# Editing a minibinder against a bacterial Aha1-like protein

The target was the bacterial Activator of Hsp90 ATPase homologue 1/2-like C-terminal domain-containing protein.

Target sequence: MQHSVQLHRIFQAPLSRVYRAFVDPHALVKWMAPHGFIVQIEQFEPVVNGQYKIAFCNLSTGKCHGFHGQYLEVIPEQRLRYQDEFDSPDLPGLIQVTIEFKAVSVGTEVWIQQDNLPDAIPVDGCYLGWQECLDLLSLLVTPDIPDE

Starting binder sequence: NKFNFSSSASFLFFLFELLRFMRNLEISGGKSIEEIKEIVKEIFPKVSPKILEEFFEEFEEMVEAAEQ

In silico complex, binder last:
């Protein structure tokens, strides 16, 4: 049995700025990092068939946790789809993530769906991890508002 | 910096939130490392023991690093 996680957020920022935060590695390291970790990017090619290889390194211990995958679909300012690769016998399969972007009256609507989660990965934990990163994304893409 | 275990970004987010939770229990709650491990096993019974063991080792290293 496979599980999925779905998230929906609205960011008070233009579509182009929100989308750029997902495809610019200098922006990505600012929000896709759990607190207490440093992000290292070895490879990041957000184009169809492009690959990514990224690590989260624990600031306290120096231990790095790597993940890698491949982009399946890249439609600028509309959709990103990529597939995380799991090479562990305990976690077989390929986790797929689809991210959709849409301009709305108050900013940018982002829909995230993560599929093919095996039973060993708690769906509630994945949901919480995404929400915490999306909070950092909000801080990145919604800079200080003018005094109006 | 070789990685010992292949993961996904989303799963790593959960596991790192778990590390932070365990550290807060130790610092603010006064729990021993063994008490914290039992709490985590009880809350997340479907996470494999192999995955939990790797995280408990990293948690213990974080505690050790913080002590001096």
């Amino acid at each position: 049995m496979q599980h999925s996680v779905q998230l929906h957020r609205i960011f008070q920022a233009p579509l182009s700025r929100v989308y750029r935060a997902f495809v610019d590695p200098h922006a990505l390291v600012k929000w896709m990092a759990p607190h207490g970790f440093i992000v290292q990017i070895e490879q990041f090619e957000p184009v169809v068939n492009g690959q990514y290889k990224i690590a989260f390194c624990n600031l306290s211990t120096g231990k790095c946790h790597g993940f890698h995958g491949q982009y399946l679909e890249v439609i600028p300012e509309q959709r990103l789809r990529y597939q995380d690769e799991f090479d562990s016998p305990d976690l077989p399969g390929l986790i797929q993530v689809t991210i959709e972007f849409k301009a709305v009256s108050v900013g940018t609507e982002v829909w995230i769906q993560q599929d093919n989660l095996p039973d060993a990965i708690p769906v509630d934990g994945c949901y919480l991890g995404w929400q915490e990163c999306l909070d950092l994304l909000s801080l990145l893409v919604t800079p200080d508002i003018p005094d109006e | 910096n070789k990685f010992n275990f292949s993961s996904s970004a989303s799963f790593l987010f959960f596991l790192f939130e778990l590390l932070r939770f365990m550290r807060n229990l130790e610092i603010s709650g006064g729990k021993s490392i063994e008490e914290i491990k039992e709490i985590v096993k009880e809350i997340f019974p479907k996470v494999s023991p192999k995955i939990l063991e790797e995280f408990f080792e990293e948690f213990e290293e974080m505690v050790e690093a913080a002590e001096q």

Every structure and effect described here was a computed prediction, and none was confirmed by experiment.

## 1. S6Y

The edit S6Y left predicted binding unchanged. In a binder loop, S6 had only grazed target G66, F86, D87 and S88, and the larger tyrosine merely brushed F86. The starting design remained the parent sequence.

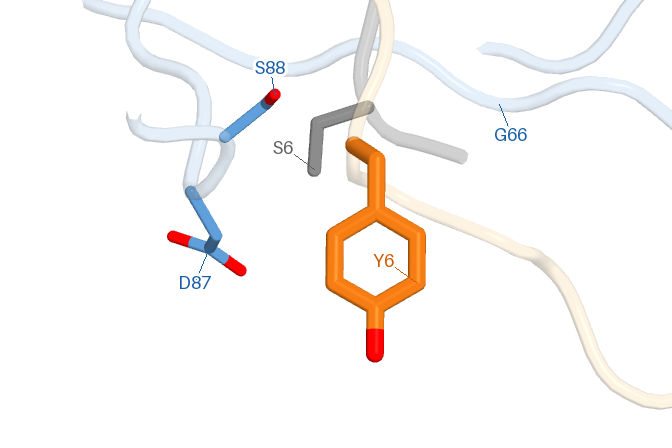
S6Y near target G66, D87 and S88, with the old side chain gray, the new one orange and target residues blue. Only one of the repeated predictions is pictured each time, with dashes for its possible hydrogen bonds; the description keeps to bonds found in a majority of the models.

## 2. F14Q, F16R and E58G

With F14Q, F16R and E58G, the variant was predicted to bind worse and was dropped. In binder helix 1, F14 had rested on target P122 and G125, and F16 on target P34, F37, F56 and H65. From helix 3, E58 had hydrogen-bonded to target N58 and H65. The variant could not be placed reliably, so its contacts were unknown, and any of the edits could have been responsible.

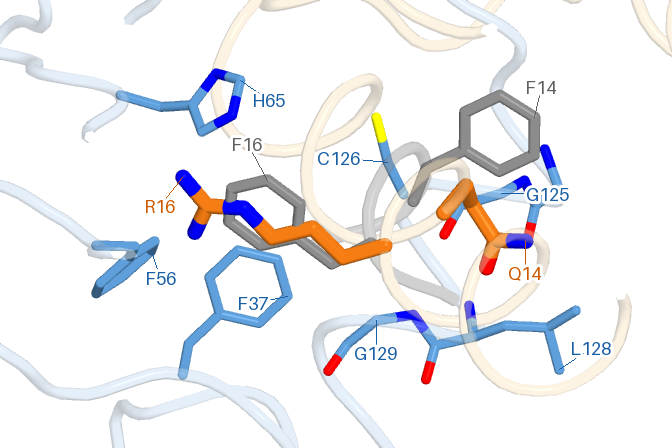
F16R and F14Q overlaid on the parent's pose, with target residues including F37, F56, H65 and G125.

## 3. E17Y

Predicted binding was about the same after E17Y, which was not kept. In helix 1, E17 had sat near the like charge of target E132. Tyrosine removed that pairing and lay against target L128, apparently with little net benefit.

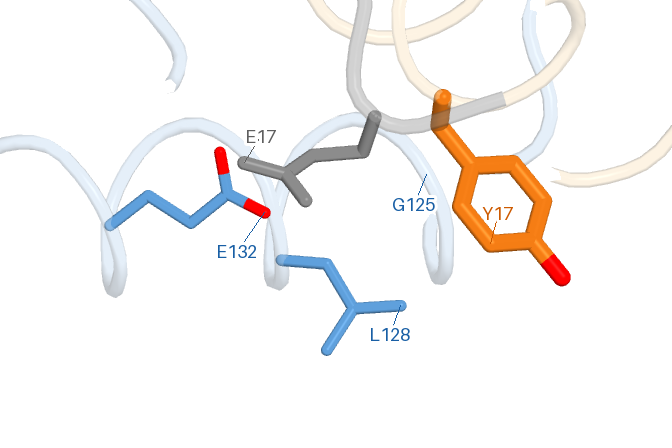
E17Y beside target G125, L128 and E132.

## 4. N1Y, A9V and F13L

Together, N1Y, A9V and F13L made no real difference to predicted binding, and the parent sequence stood. Binder residue 1 lost its faint touch on target Q40. In helix 1, V9 kept target F67 and added F56, while a hydrogen bond to target D84 came from binder S8 instead of residue 9's backbone. L13 held target P34 and G129 but exchanged M32, F56 and C133 for W130. These gains and losses may have balanced.

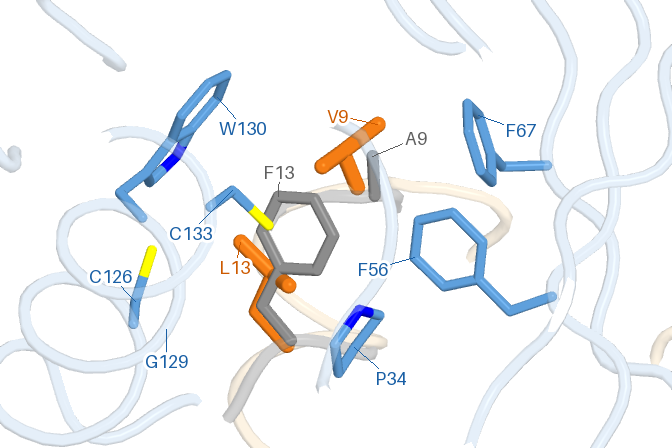
F13L and A9V among target residues including P34, F56, F67 and W130.

## 5. S6M, E17K and K50H

The variant carrying S6M, E17K and K50H was about as likely to bind as the parent sequence, by the model, and was set aside. M6 only skimmed target G66 and F67, and position 50 in helix 3 lost a marginal contact with target D90. K17 met target E132, a favorable charge pairing in principle, but binder F3 came away from target A55 and C64.

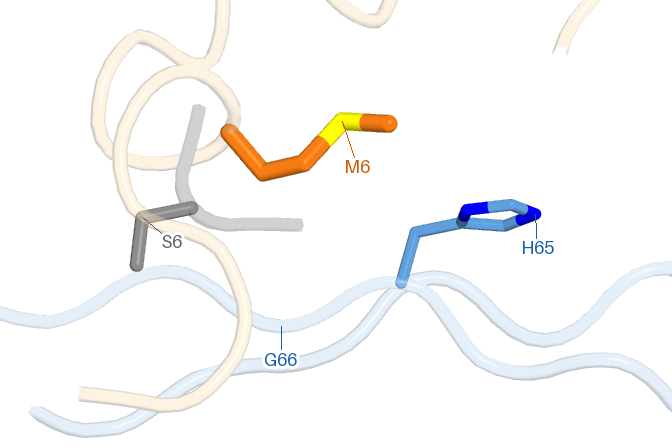
S6M near target H65 and G66, with the old binder overlaid on the new pose.

## 6. F5Y

F5Y had no clear effect on predicted binding and was not retained. Loop residue F5 had scarcely reached target G66. Tyrosine lay against target E42, K53, I54, G66, F67 and H68, hydrogen-bonding to E42 and, through its backbone, to H68. Binder S48 also gained a hydrogen bond to target D90. The richer contacts did not explain the flat outcome.

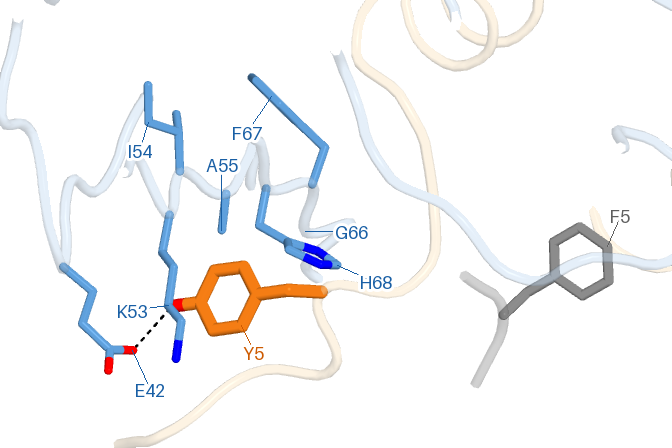
F5Y with target residues including E42, K53 and H68, the old binder superimposed on the new pose.

## 7. F16Q

After F16Q, predicted binding was unchanged, as was the parent sequence. Glutamine kept target P34 and F37 but gave up F56 and H65, and binder F14 left target G125. The aromatic ring at position 16 therefore seemed dispensable.

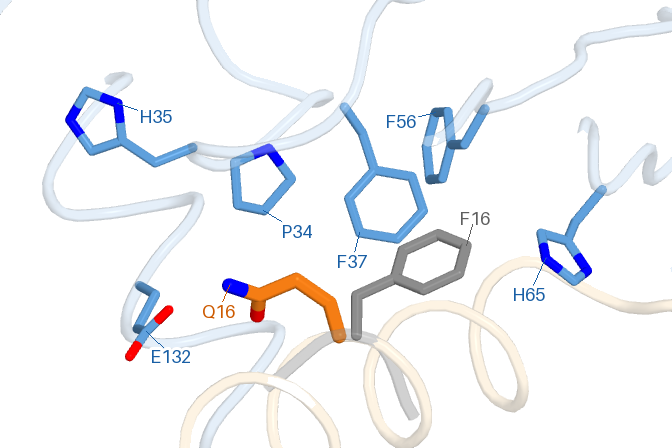
F16Q amid target residues including P34, F37, F56 and H65.

## 8. F3I, S10A and F11A

Combining F3I, S10A and F11A improved predicted binding, and this variant became the parent sequence. I3 preserved the loop's contacts with target A55 and C64. In helix 1, residue 10 traded a hydrogen bond to target Q114 for nonpolar contact with I95, while A11 kept target I121 and released L91. Binder L12 and V47 lost target F67 and P122, respectively.

Smaller side chains may have seated the helix more comfortably on this hydrophobic patch, though no single edit could be credited.

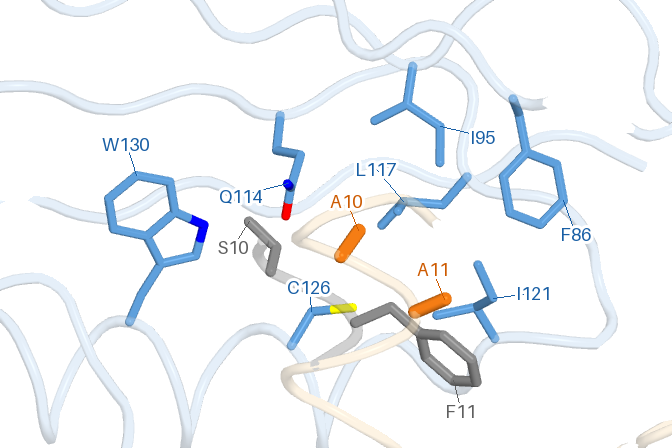
S10A and F11A with target residues including I95, Q114 and I121.

## 9. S6L, R20E and E58Y

S6L, R20E and E58Y made predicted binding far weaker and were discarded. Binder S6 had touched target D87, and E58 had hydrogen-bonded to target N58 and H65. In helix 1, R20 had formed a salt bridge with target E132 and a hydrogen bond to the backbone of target H35. No dependable pose emerged for the variant. Charge repulsion at position 20 and the loss of E58's bonds were both plausible causes.

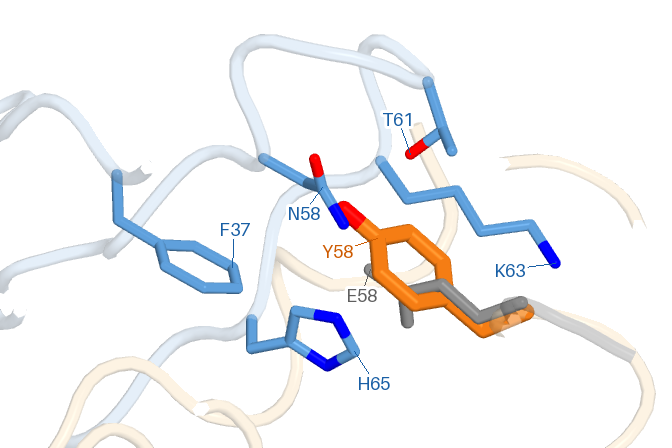
E58Y overlaid on the parent's pose, near target F37, N58, T61, K63 and H65.

## 10. S8I, A9L and E61G

By the model, the variant with S8I, A9L and E61G was less likely to bind, so it went no further. Loop residue I8 kept target F86 but lost D84. L9 reached target M32 and F56, yet lost its backbone hydrogen bond to D84. In helix 3, G61 gave up a salt bridge with target K63, and binder F5 lost a backbone hydrogen bond to target H68. Added hydrophobic contact perhaps failed to repay these polar losses.

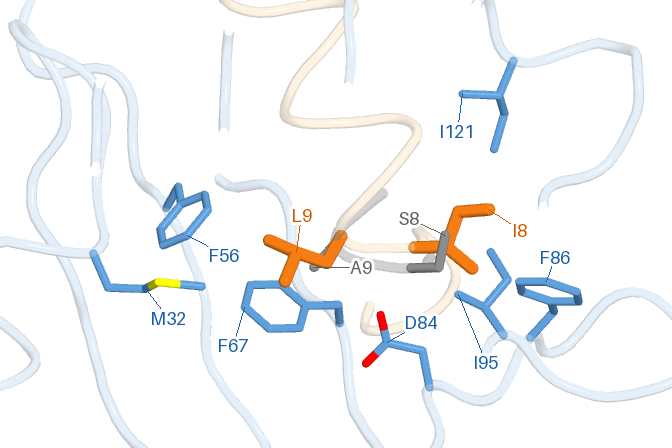
S8I and A9L with target residues including M32, F56, D84 and F86.

## 11. F16A

Predicted binding was stronger with F16A, which entered the parent sequence. Alanine still touched target P34 and F37, though not F56 or H65. Binder A10 shifted from target I95 to I121, and binder F13 and L15 gained target C126 and H65, respectively. Binder F14 and F55 lost target G125 and H65.

Since glutamine at this position had been neutral in an earlier parent, a very small side chain may have been what let the helix resettle.

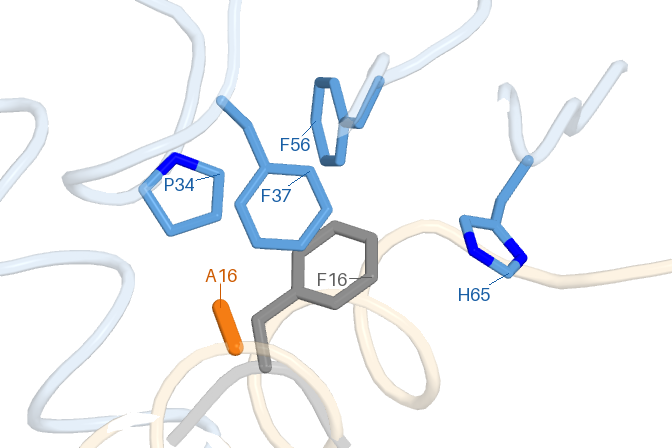
F16A facing target P34, F37, F56 and H65.

## 12. I3L, E17D and E58A

The edits I3L, E17D and E58A sharply reduced predicted binding and were rejected. Binder I3 had contacted target A55 and C64, E17 had lain on target G125 and L128, and E58 had bonded to target N58 and H65. The variant's placement was too uncertain to read. Every variant replacing E58 had ended this way, suggesting that its hydrogen bonds mattered, although it was never edited alone.

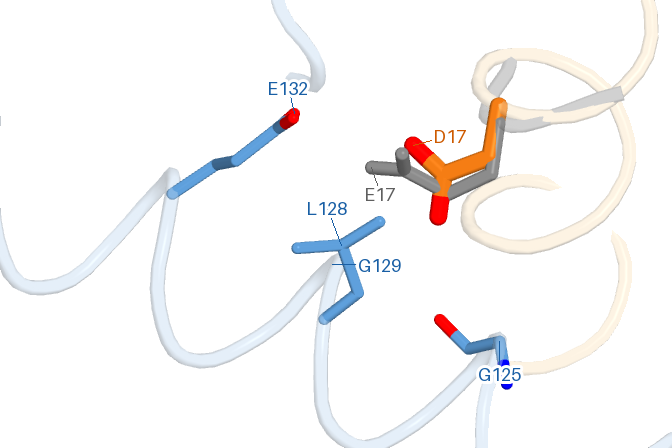
E17D beside target G125, L128, G129 and E132.

## 13. A10I

With A10I alone, the binder was predicted to bind much worse, so alanine stayed. A10 had touched target I121, whereas isoleucine also met I95, Q114, L117 and C126. The branched side chain probably crowded a tight site, so that more contact meant a poorer fit.

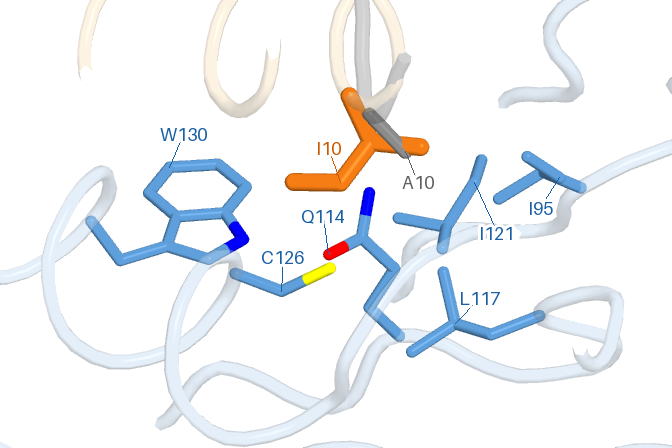
A10I among target I95, Q114, L117, I121, C126 and W130.

## 14. F5S, S7Y and A9Q

The variant with F5S, S7Y and A9Q was predicted to bind better and became the parent sequence. In the previous parent, F5 had covered a patch including target E42, K53 and H68. Serine instead hydrogen-bonded to target H65 and paired backbones with G66. Y7 kept its own backbone bond to G66 and laid its ring on target F86 and L91. Q9 retained target F67 and the backbone bond to D84, while reaching W130 and hydrogen-bonding to Y82.

Elsewhere, binder N1 gained a hydrogen bond to target Q40, while binder I3 lost target C64 and N4 lost its backbone bond to target G66. The new polar and aromatic contacts plausibly outweighed the losses, but the edits' shares were not separable.

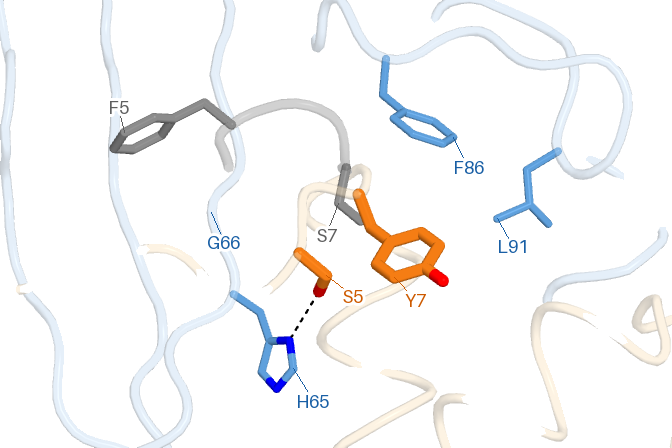
F5S and S7Y near target H65, G66, F86 and L91, with the old binder overlaid on the new pose.

## 15. A11L, F13V and K46R

Predicted binding was greatly reduced by A11L, F13V and K46R, and none was kept. L11 settled on target I121, and loop residue 46 stayed on target D119. F13 had spanned target P34, F56, C126, G129, W130 and C133, but valine reached only G129. Binder Y7 also lost target F86 and L91. Underfilling the hydrophobic pocket seemed the likeliest cause, as the longer leucine had been tolerated at position 13 in variant 4.

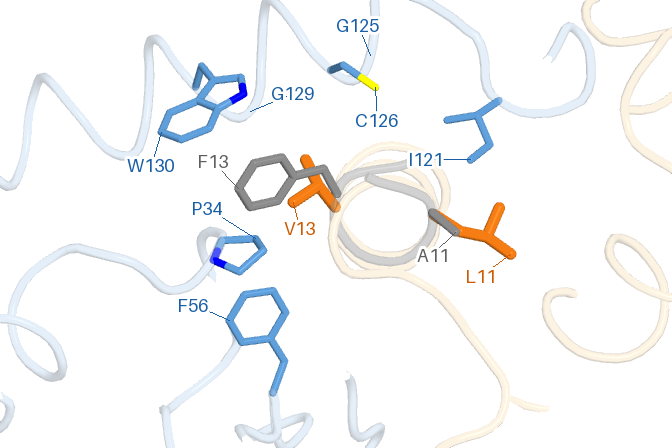
F13V and A11L with target residues including P34, F56, I121, G129 and W130.

## 16. Y7R, S8T and A10G

Y7R, S8T and A10G left the variant far less likely to bind, by the model, and the parent sequence was retained. R7 lost the backbone bond to target G66 and the close fit against F86 and L91. T8 kept target D84 and F86 and added I95, while G10 hardly reached target I121. Binder N1 lost its bond to target Q40. Both the missing ring and glycine's tendency to loosen helices could have contributed.

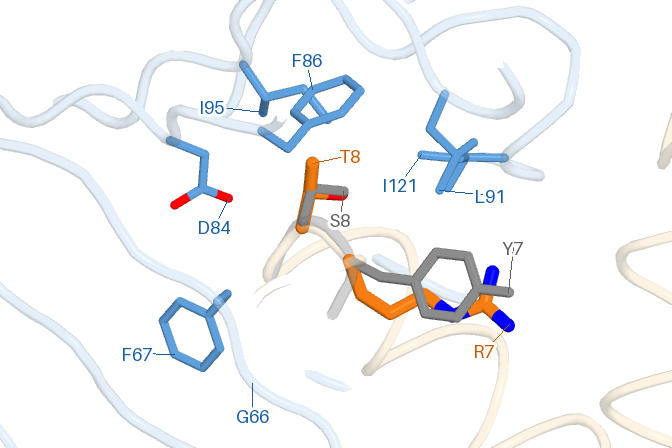
S8T and Y7R with target residues including G66, D84, F86 and L91.

## 17. N4T, A16R and F44L

With N4T, A16R and F44L, predicted binding was much weaker, and the variant was dropped. T4 lost the loop's hydrogen bonds to the backbone of target C64, and L44, in another loop, only grazed target P122, where F44 had rested. R16 bonded to target E132 and the H35 backbone, but binder R20 lost its own bond to H35. The new arginine may have competed for partners already engaged while the loop contacts weakened.

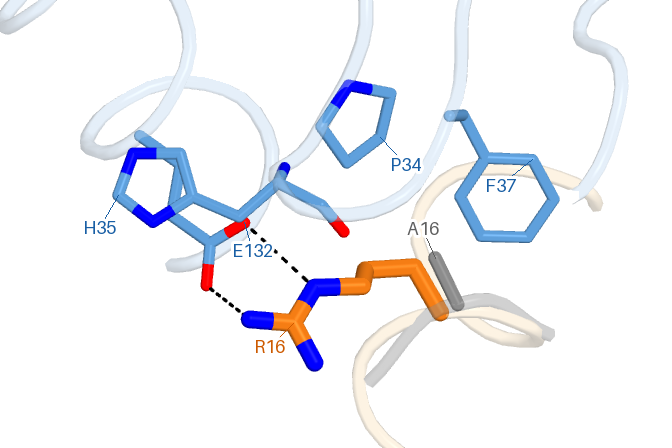
A16R beside target P34, H35, F37 and E132.

## The final design

Variant 14 was the best overall, carrying F3I, F5S, S7Y, A9Q, S10A, F11A and F16A. It was predicted to bind far better than the start, with a confidently modelled interface.

Final sequence: NKINSSYSQAALFFLAELLRFMRNLEISGGKSIEEIKEIVKEIFPKVSPKILEEFFEEFEEMVEAAEQ

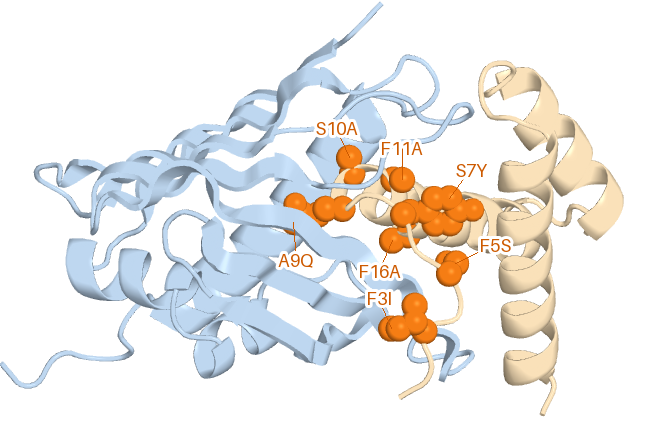
The final complex, with the target pale blue, the binder pale orange and side chains that differ from the start as orange spheres.

## What the predictions favored

The predictions favored a helix with large hydrophobic side chains at binder positions 12 to 14. L12 lay on target F56, H65 and F67, F13 filled the pocket around target P34 and W130, and F14 covered target P122. Alanine suited positions 10, 11 and 16, with the clearest evidence at 10 and 16. At position 9, glutamine combined packing with a hydrogen bond to target Y82.

Around this core, the favored design paired the backbone of binder residues 4, 5 and 7 with target C64 and G66, and set an aromatic ring at 7 against target F86 and L91. Charged side chains completed the interface: binder R20 with target H35 and E132, binder E58 with target N58 and H65, and binder E61 with target K63.

The clearest thing to avoid was bulk at binder position 10. From combined edits only, the predictions also disfavored replacing E58, reversing the charge at 20, shrinking 13 to valine, and placing glycine at 10 or arginine at 7 or 16.